# Editing a nanobody against a Flavobacteriaceae monooxygenase

The target is antibiotic biosynthesis monooxygenase from Flavobacteriaceae.

Target sequence: MHAIIYKFNVIEDHENDFEIAWEKLTKAFMTYSGGLGSRLHKDSEGNYIAYAQWPDRETWKKAGSKLPENTKKWVKAMKDSSDGTEILHQMDVMNDLLIIK

Starting nanobody, numbered sequentially along the chain: EVQLVESGGGVVQPGGSLRLSCAASGFTFRSYYMHWVRQAPGKGPEWVSSISQFPGIIIYADSVKGRFTISRDNSKNTLYLQMNSLRPEDTALYYCARTRFLFPGPPYYDWDFDYSSQGTLVTVSS

Modelled complex:
């Protein structure tokens, strides 16, 4: 299982738009691209950090190509509400003891 | 004005090598993910490789892994693709592109890029 940690550089005063776009895109990835879910966090400095989980690196690499045309509005909304992304870590899941509700 | 100008294409025999360059101007180059994409005659675009703003994250398509090396020089605003062990199936128009985003993963099609170059032709002929 492949996991990625992202940092999003969200534009000041665009936080709500970003959170909506992130949610819509994450749901689309779960529906169309094989995504296993994600958790969005805000750290003590106000940075947006997400943990995202995929079956494998190949599924992650192809995820964008699987999205239908009608999701482009949420891609644009994310690009309009943030000044880029950073991949902080790419990881293999070694042991999973999370409680899933 | 944003510009991406590639060079280094040409004709090469199988097993040969070429180095492509993509010179950037009109934007803060070091702030962008950079990508190589190729399009073979009569086929759709194929993503080749991506490099992060700082060269800590590099991703290759399986078809080129081990043969191609992406790099960048932020002091020269230039992206590179070293292509070794070239095969006839590597024949394509090669172009570079930029994004601010690599989410969820590498860009696949032009709807994900915010600017792309015109391309340089690479022909691998036996």
């Amino acid at each position: 299982m492949h996991a990625i940690i992202y940092k999003f550089n969200v534009i000041e005063d665009h936080e709500n738009d970003f959170e909506i776009a992130w949610e819509k895109l994450t749901k689309a990835f779960m529906t169309y691209s094989g995504g296993l879910g994600s958790r969005l966090h805000k750290d003590s400095e106000g940075n947006y950090i997400a943990y995202a989980q995929w079956p494998d690196r190949e599924t992650w690499k192809k995820a964008g190509s699987k999205l239908p045309e009608n999701t482009k509005k949420w891609v644009k909304a994310m690009k309009d509400s943030s000044d880029g992304t950073e991949i902080l870590h790419q990881m293999d899941v070694m042991n999973d003891l999370l409680i899933i509700k | 004005e944003v510009q991406l100008v590639e060079s280094g294409g040409g004709v090469v025999q199988p097993g040969g090598s070429l180095r492509l360059s993509c010179a950037a101007s009109g934007f803060t180059f070091r702030s962008y993910y950079m990508h190589w994409v190729r399009q073979a005659p009569g086929k759709g675009p194929e993503w080749v490789s991506s490099i992060s703003q700082f060269p800590g994250i590099i991703i290759y398509a399986d078809s080129v892994k081990g043969r191609f090396t992406i790099s960048r020089d932020n002091s020269k605003n230039t992206l590179y693709l070293q292509m070794n062990s070239l095969r006839p199936e590597d024949t394509a128009l090669y172009y570079c592109a930029r994004t601010r985003f690599l989410f969820p993963g590498p860009p696949y099609y032009d709807w994900d890029f915010d600017y792309s170059s015109q391309g340089t032709l690479v022909t691998v002929s036996s």

Every structure and outcome here is a computed view of the interface, and none is a laboratory measurement.

## 1. W111->D

The binder's W111 rests against K72 and V75 on a target helix. Putting aspartate there is a probable impairment to binding, so the starting design stays.

The variant has no reliable placement on the target. A small, charged side chain presumably cannot replace the broad ring that covers the valine and the lysine's hydrocarbon stem.

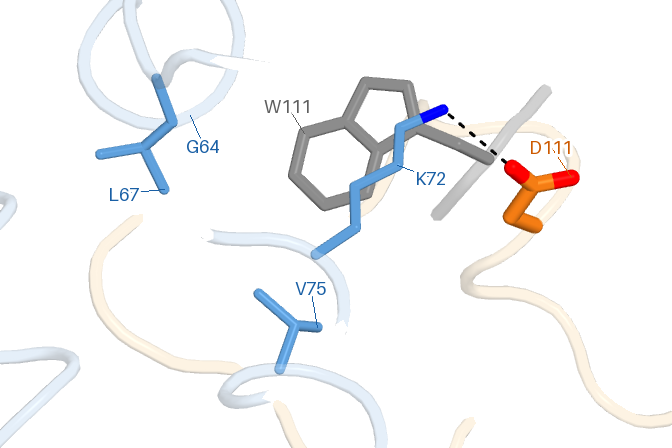
W111->D near target K72 and V75, with the old side chain gray, the new one orange and target residues blue. In every panel, a dashed line is a polar contact in that particular model; the discussion ignores those that don't recur across predictions.

## 2. P104->L

The binder's P104 sits among target F29, W54, W60 and A63, a largely aromatic patch. Once leucine is in the sequence, affinity is expected to be lower, and the edit is dropped.

No trustworthy complex emerges to show why. Leucine is nonpolar too, which suggests that hydrophobic character alone does not satisfy this patch and that shape matters.

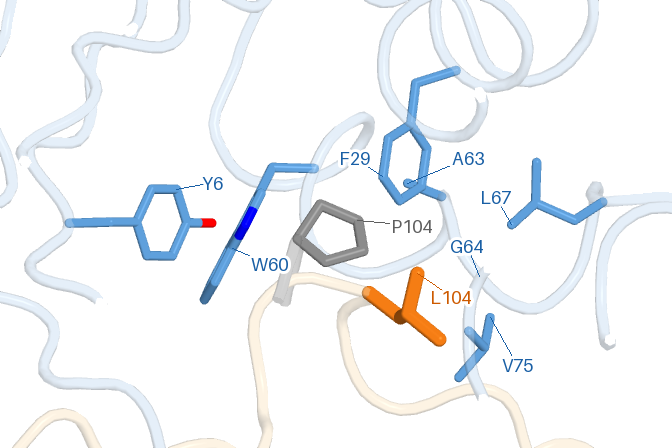
P104->L beside target F29, W60 and A63.

## 3. Y33->F

The binder's Y33 hydrogen bonds to the backbone of T85, in a target strand. Upon the change to phenylalanine, the complex is predicted to form less readily, so tyrosine stays.

The variant's contacts are uncertain. Phenylalanine keeps the ring and lacks only the hydroxyl, making the lost hydrogen bond the likely cost.

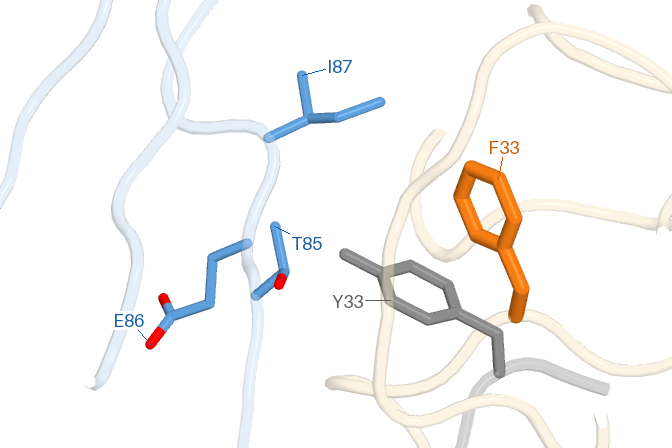
Y33->F alongside target T85, E86 and I87.

## 4. I59->D and G105->I

The binder's I59 leans on target K61, while its G105 only grazes target W60. If aspartate and isoleucine replace them, respectively, binding is likely to be poorer. Neither edit is kept.

The nanobody's position is unresolved. Aspartate may sacrifice packing along the lysine, and isoleucine may crowd a loop suited to glycine, but this round cannot separate those effects.

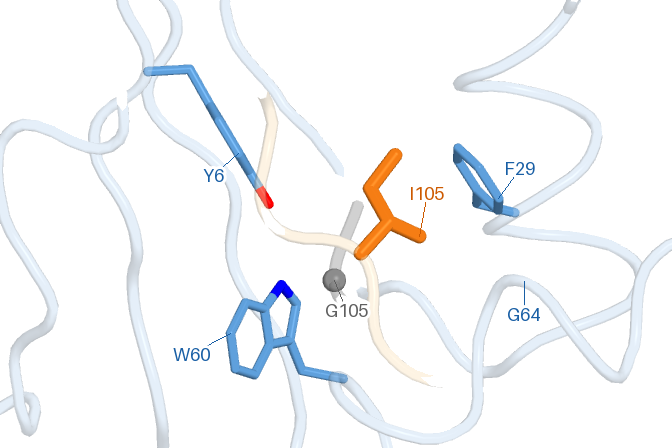
G105->I laid onto the earlier design's pose, near target Y6, F29, W60 and G64.

## 5. Y33->Q

This round exchanges the binder's Y33, with its hydrogen bond to the target's T85 backbone, for glutamine. The prediction is a probable impairment, and the starting design remains the best design so far.

No dependable contacts can be read. Glutamine can form hydrogen bonds, but it is shorter and more flexible than tyrosine. Taken with round 3, this suggests that the position needs both the polar tip and the ring that holds it in place.

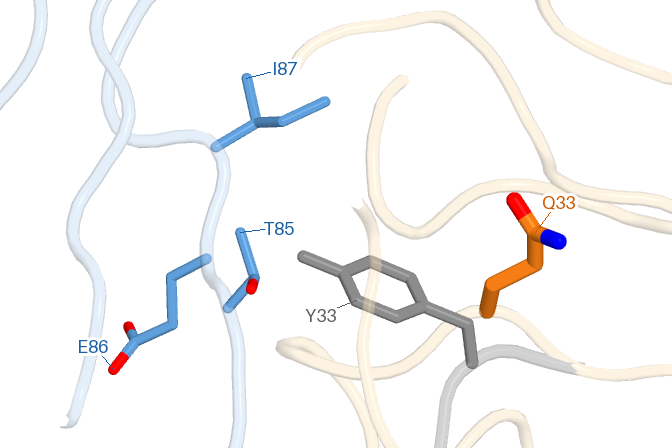
Y33->Q next to target T85, E86 and I87.

## 6. L102->D

The binder's L102 uses its backbone to hydrogen bond with target T85. With aspartate in its place, affinity is expected to fall, so leucine is retained.

The bound arrangement is unclear, and the old contact does not explain the result, since aspartate has the same backbone. One possibility is that a charge is costly to shield from water here.

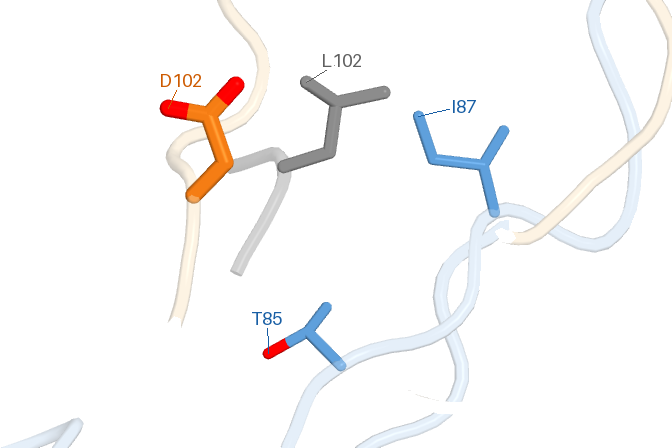
L102->D with target T85 and I87.

## 7. Y108->R

The binder's Y108 lies against target K62 and S65. Upon the change to arginine, the complex is predicted to form more readily, and this variant becomes the best design so far.

R108 contacts target G64 and hydrogen bonds to its backbone. Elsewhere, the binder's W111 gains packing against target L67, E69 and T71, while its D112 loses a salt bridge to target K79. Arginine's long reach and hydrogen bond donors plausibly suit an exposed carbonyl near the helix end, helping the binder's loop settle.

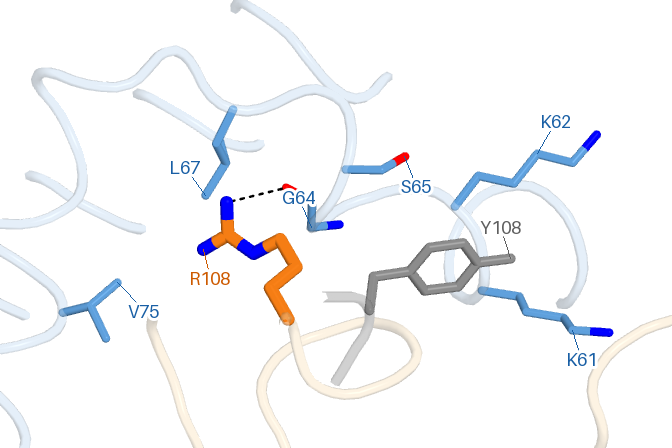
Y108->R among target K62, G64, S65 and L67.

## 8. G56->N and I57->V

The binder's G56 just brushes target Q90, and its I57 packs against target I87 and Q90. If they become asparagine and valine, binding is predicted to be far better. Both edits are carried forward with R108.

N56 hydrogen bonds to the backbone of target I87, while V57 keeps the partners isoleucine had. The binder's F54 gains contact with target E86, and its R100 loses a hydrogen bond to the target's D83 backbone. Asparagine's bond to the strand is an attractive explanation, but neither edit is tested alone, so the gain belongs to the pair.

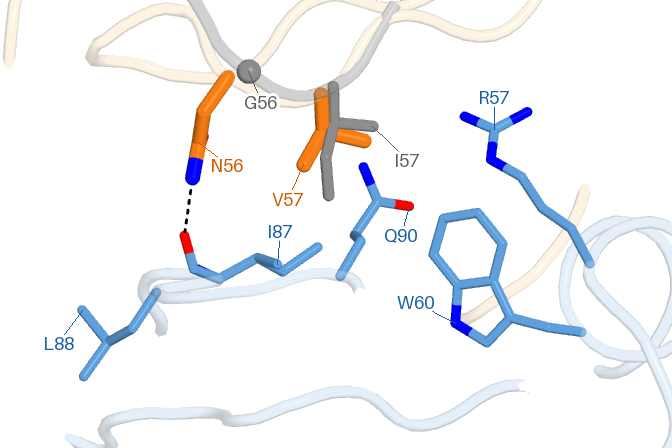
G56->N and I57->V near target I87, L88 and Q90.

## 9. R100->E

The binder's R100 forms a salt bridge with target D83, lies against D83 and G84, and pairs backbone to backbone with target T85. Glutamate here is a probable impairment, and a large one, so arginine stays.

The variant cannot be placed with confidence. Reversing the charge likely turns attraction to D83 into repulsion.

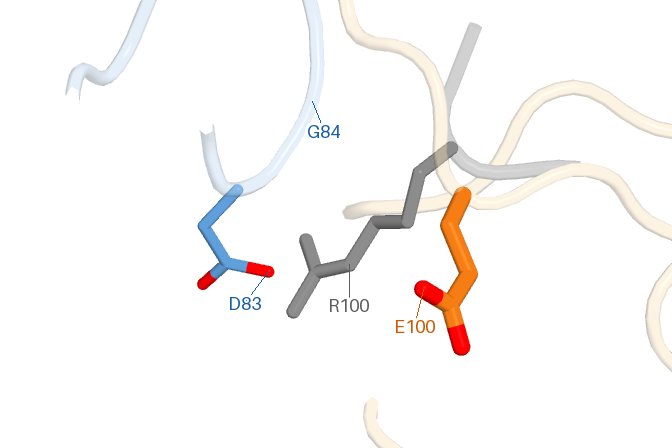
R100->E laid onto the earlier design's pose, beside target D83 and G84.

## 10. V57->A and F101->I

The binder's V57 touches target I87 and Q90, and its F101 spreads across target M78, K79, S82, G84 and T85. Once alanine and isoleucine take their places, affinity is expected to be far lower. Both edits are discarded.

There is no convincing bound structure. Each edit shrinks a nonpolar side chain, so lost packing is plausible at either site, though their shares are unknown.

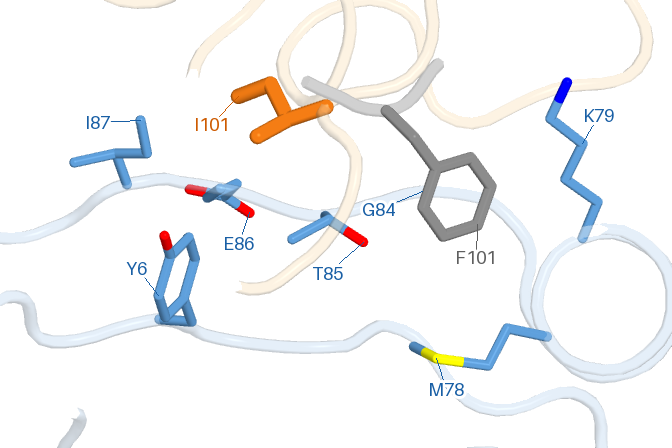
F101->I amid target M78, K79, G84 and T85.

## 11. F54->K

The binder's F54 rests on target E86. Upon the change to lysine, the complex is predicted to form about as readily, and the best design so far keeps phenylalanine.

K54 makes a salt bridge with E86. The charge pair probably just offsets the lost ring contact, as a salt bridge often adds little when water competes for both partners.

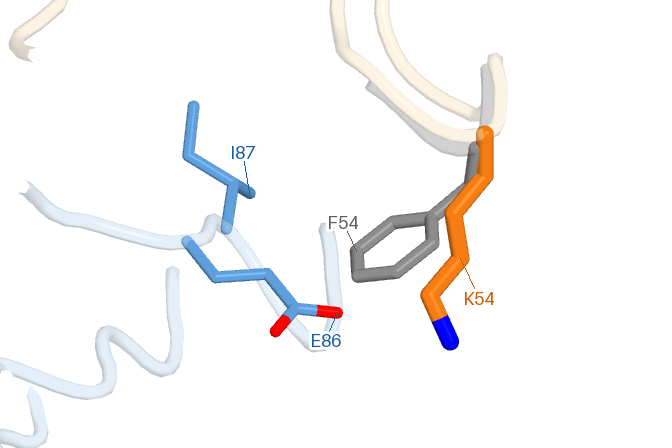
F54->K beside target E86 and I87.

## 12. R100->K

The binder's R100 again starts with its salt bridge to target D83, packing at D83 and G84, and backbone bond to T85. If lysine is substituted, binding is likely to be comparable, so the edit is not adopted.

K100 preserves all these contacts. A long, positively charged side chain appears sufficient in this design.

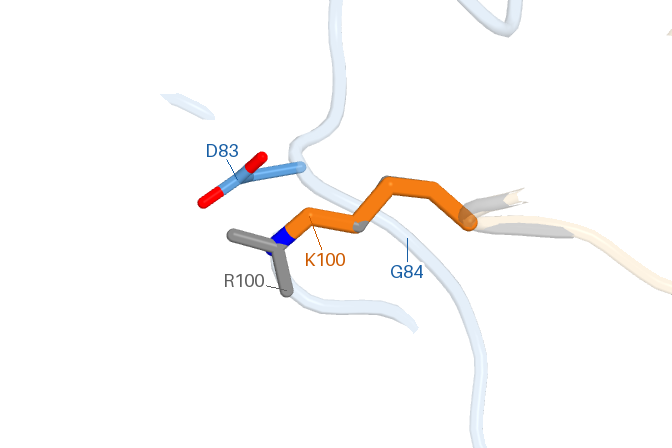
R100->K facing target D83 and G84.

## 13. R100->A

Alanine trims the binder's R100 to a methyl group, removing the charge that pairs with target D83. The computed outcome is a large impairment, and R100 remains.

No credible binding geometry is found. Alanine brings no repelling charge and could still make the backbone bond, so the series suggests that the positive side chain itself helps hold the interface.

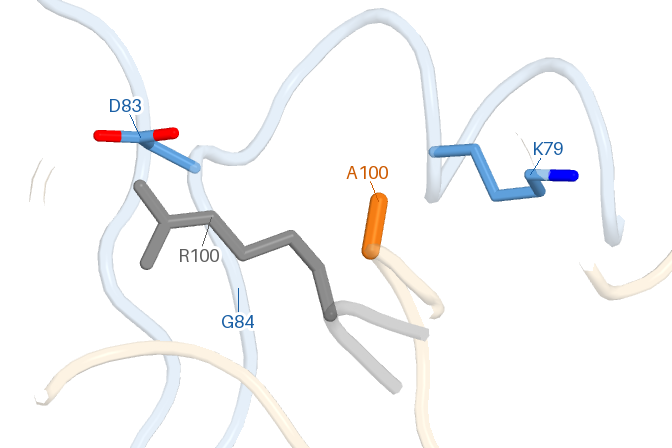
R100->A near target K79, D83 and G84.

## 14. P104->Y

In the best design so far, P104 touches target F29, W60 and A63, and its backbone bonds to that of target G64. Once tyrosine is in the sequence, affinity is expected to be higher, and the edit is carried forward.

Y104 lies against target F29, A63, G64 and L67. The binder's F103 backbone gains a hydrogen bond to target Y6, and its R100 regains the bond to the target's D83 backbone. Against that, binder W47 and F101 lose contact with target K61 and M78, respectively, and binder K65 approaches the like charge of K61. Given leucine's result, a flat aromatic ring may fit this patch in a way that a branched chain cannot.

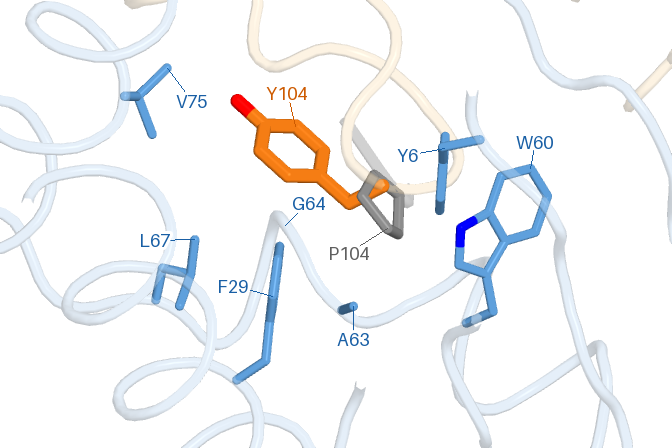
P104->Y among target F29, A63, G64 and L67.

## 15. N56->F and R100->K

The binder's N56 hydrogen bonds to the target's I87 backbone, while its R100 engages both the charge and the backbone of target D83, along with G84 and T85. Upon the changes to phenylalanine and lysine, the complex is predicted to form far less readily. Neither is kept.

F56 finds no lasting partner. K100 retains the salt bridge, the G84 contact and the T85 bond, but loses the packing and backbone bond at D83. Binder Y33 and F101 stop packing against target T85, and binder F54 leaves target E86. Because lysine is tolerated in round 12, suspicion falls on losing N56, although that comparison lacks Y104.

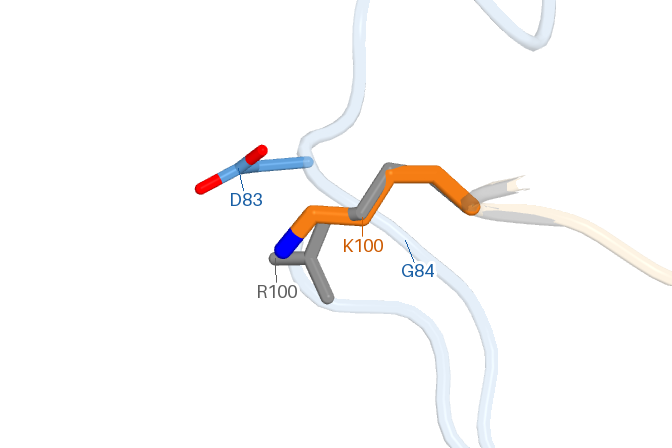
R100->K with target D83 and G84.

## 16. Y33->K

The binder's Y33 now hydrogen bonds to the backbones of target T85 and I87 and also rests against T85. Lysine here is a probable impairment of large size, so tyrosine stays.

The variant's placement is too uncertain to interpret. Like glutamine, lysine can donate hydrogen bonds, but it presumably cannot mimic a hydroxyl held on a rigid ring.

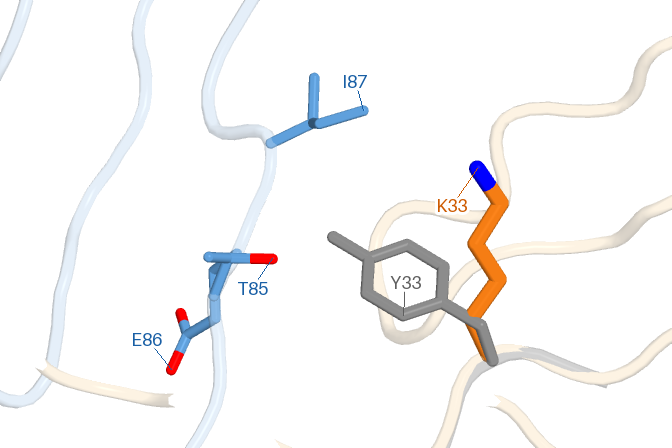
Y33->K laid onto the earlier design's pose, by target T85, E86 and I87.

## The best design and what the target wants

The best design overall carries G56->N, I57->V, P104->Y and Y108->R. It is predicted to bind far better than the start, and its interface is modelled with confidence.

Final sequence: EVQLVESGGGVVQPGGSLRLSCAASGFTFRSYYMHWVRQAPGKGPEWVSSISQFPNVIIYADSVKGRFTISRDNSKNTLYLQMNSLRPEDTALYYCARTRFLFYGPPRYDWDFDYSSQGTLVTVSS

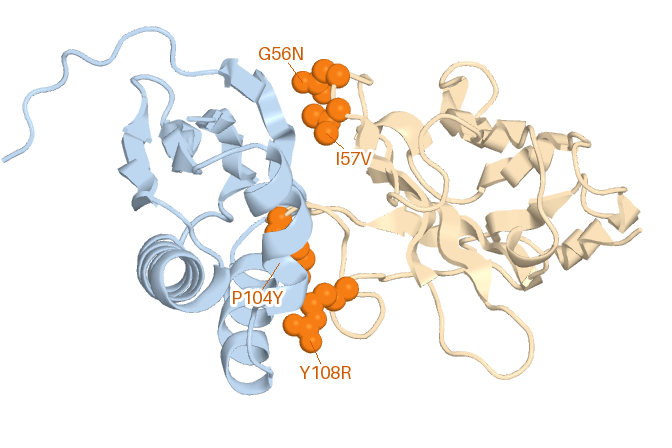
The whole final complex, with the target pale blue, the binder pale orange and side chains that differ from the start as orange spheres.

Along the target strand from D83 to Q90, the predictions favor a binder that hydrogen bonds to the backbone. That means tyrosine at binder position 33 for target T85 and I87, and asparagine at 56 for I87, accompanied by valine at 57. Position 100 needs a long, positive side chain opposite target D83, while the binder's F101 ring covers the stretch from target K79 to T85.

On the target's helical side, the predictions favor tyrosine at binder position 104 against F29 and L67, arginine at 108 to reach the G64 and L67 backbones, and tryptophan at 111 over K72 and V75. The binder's F103, never varied, sits in a nonpolar cluster that includes target F8, L25 and M78.

The predictions disfavor acidic residues at binder positions 100, 102 and 111, alanine at 100, leucine at 104, and every tested replacement of Y33. They also disfavor I59->D with G105->I, V57->A with F101->I, and N56->F with R100->K, each judged as a pair. An added salt bridge to target E86 brings no predicted advantage over an aromatic contact.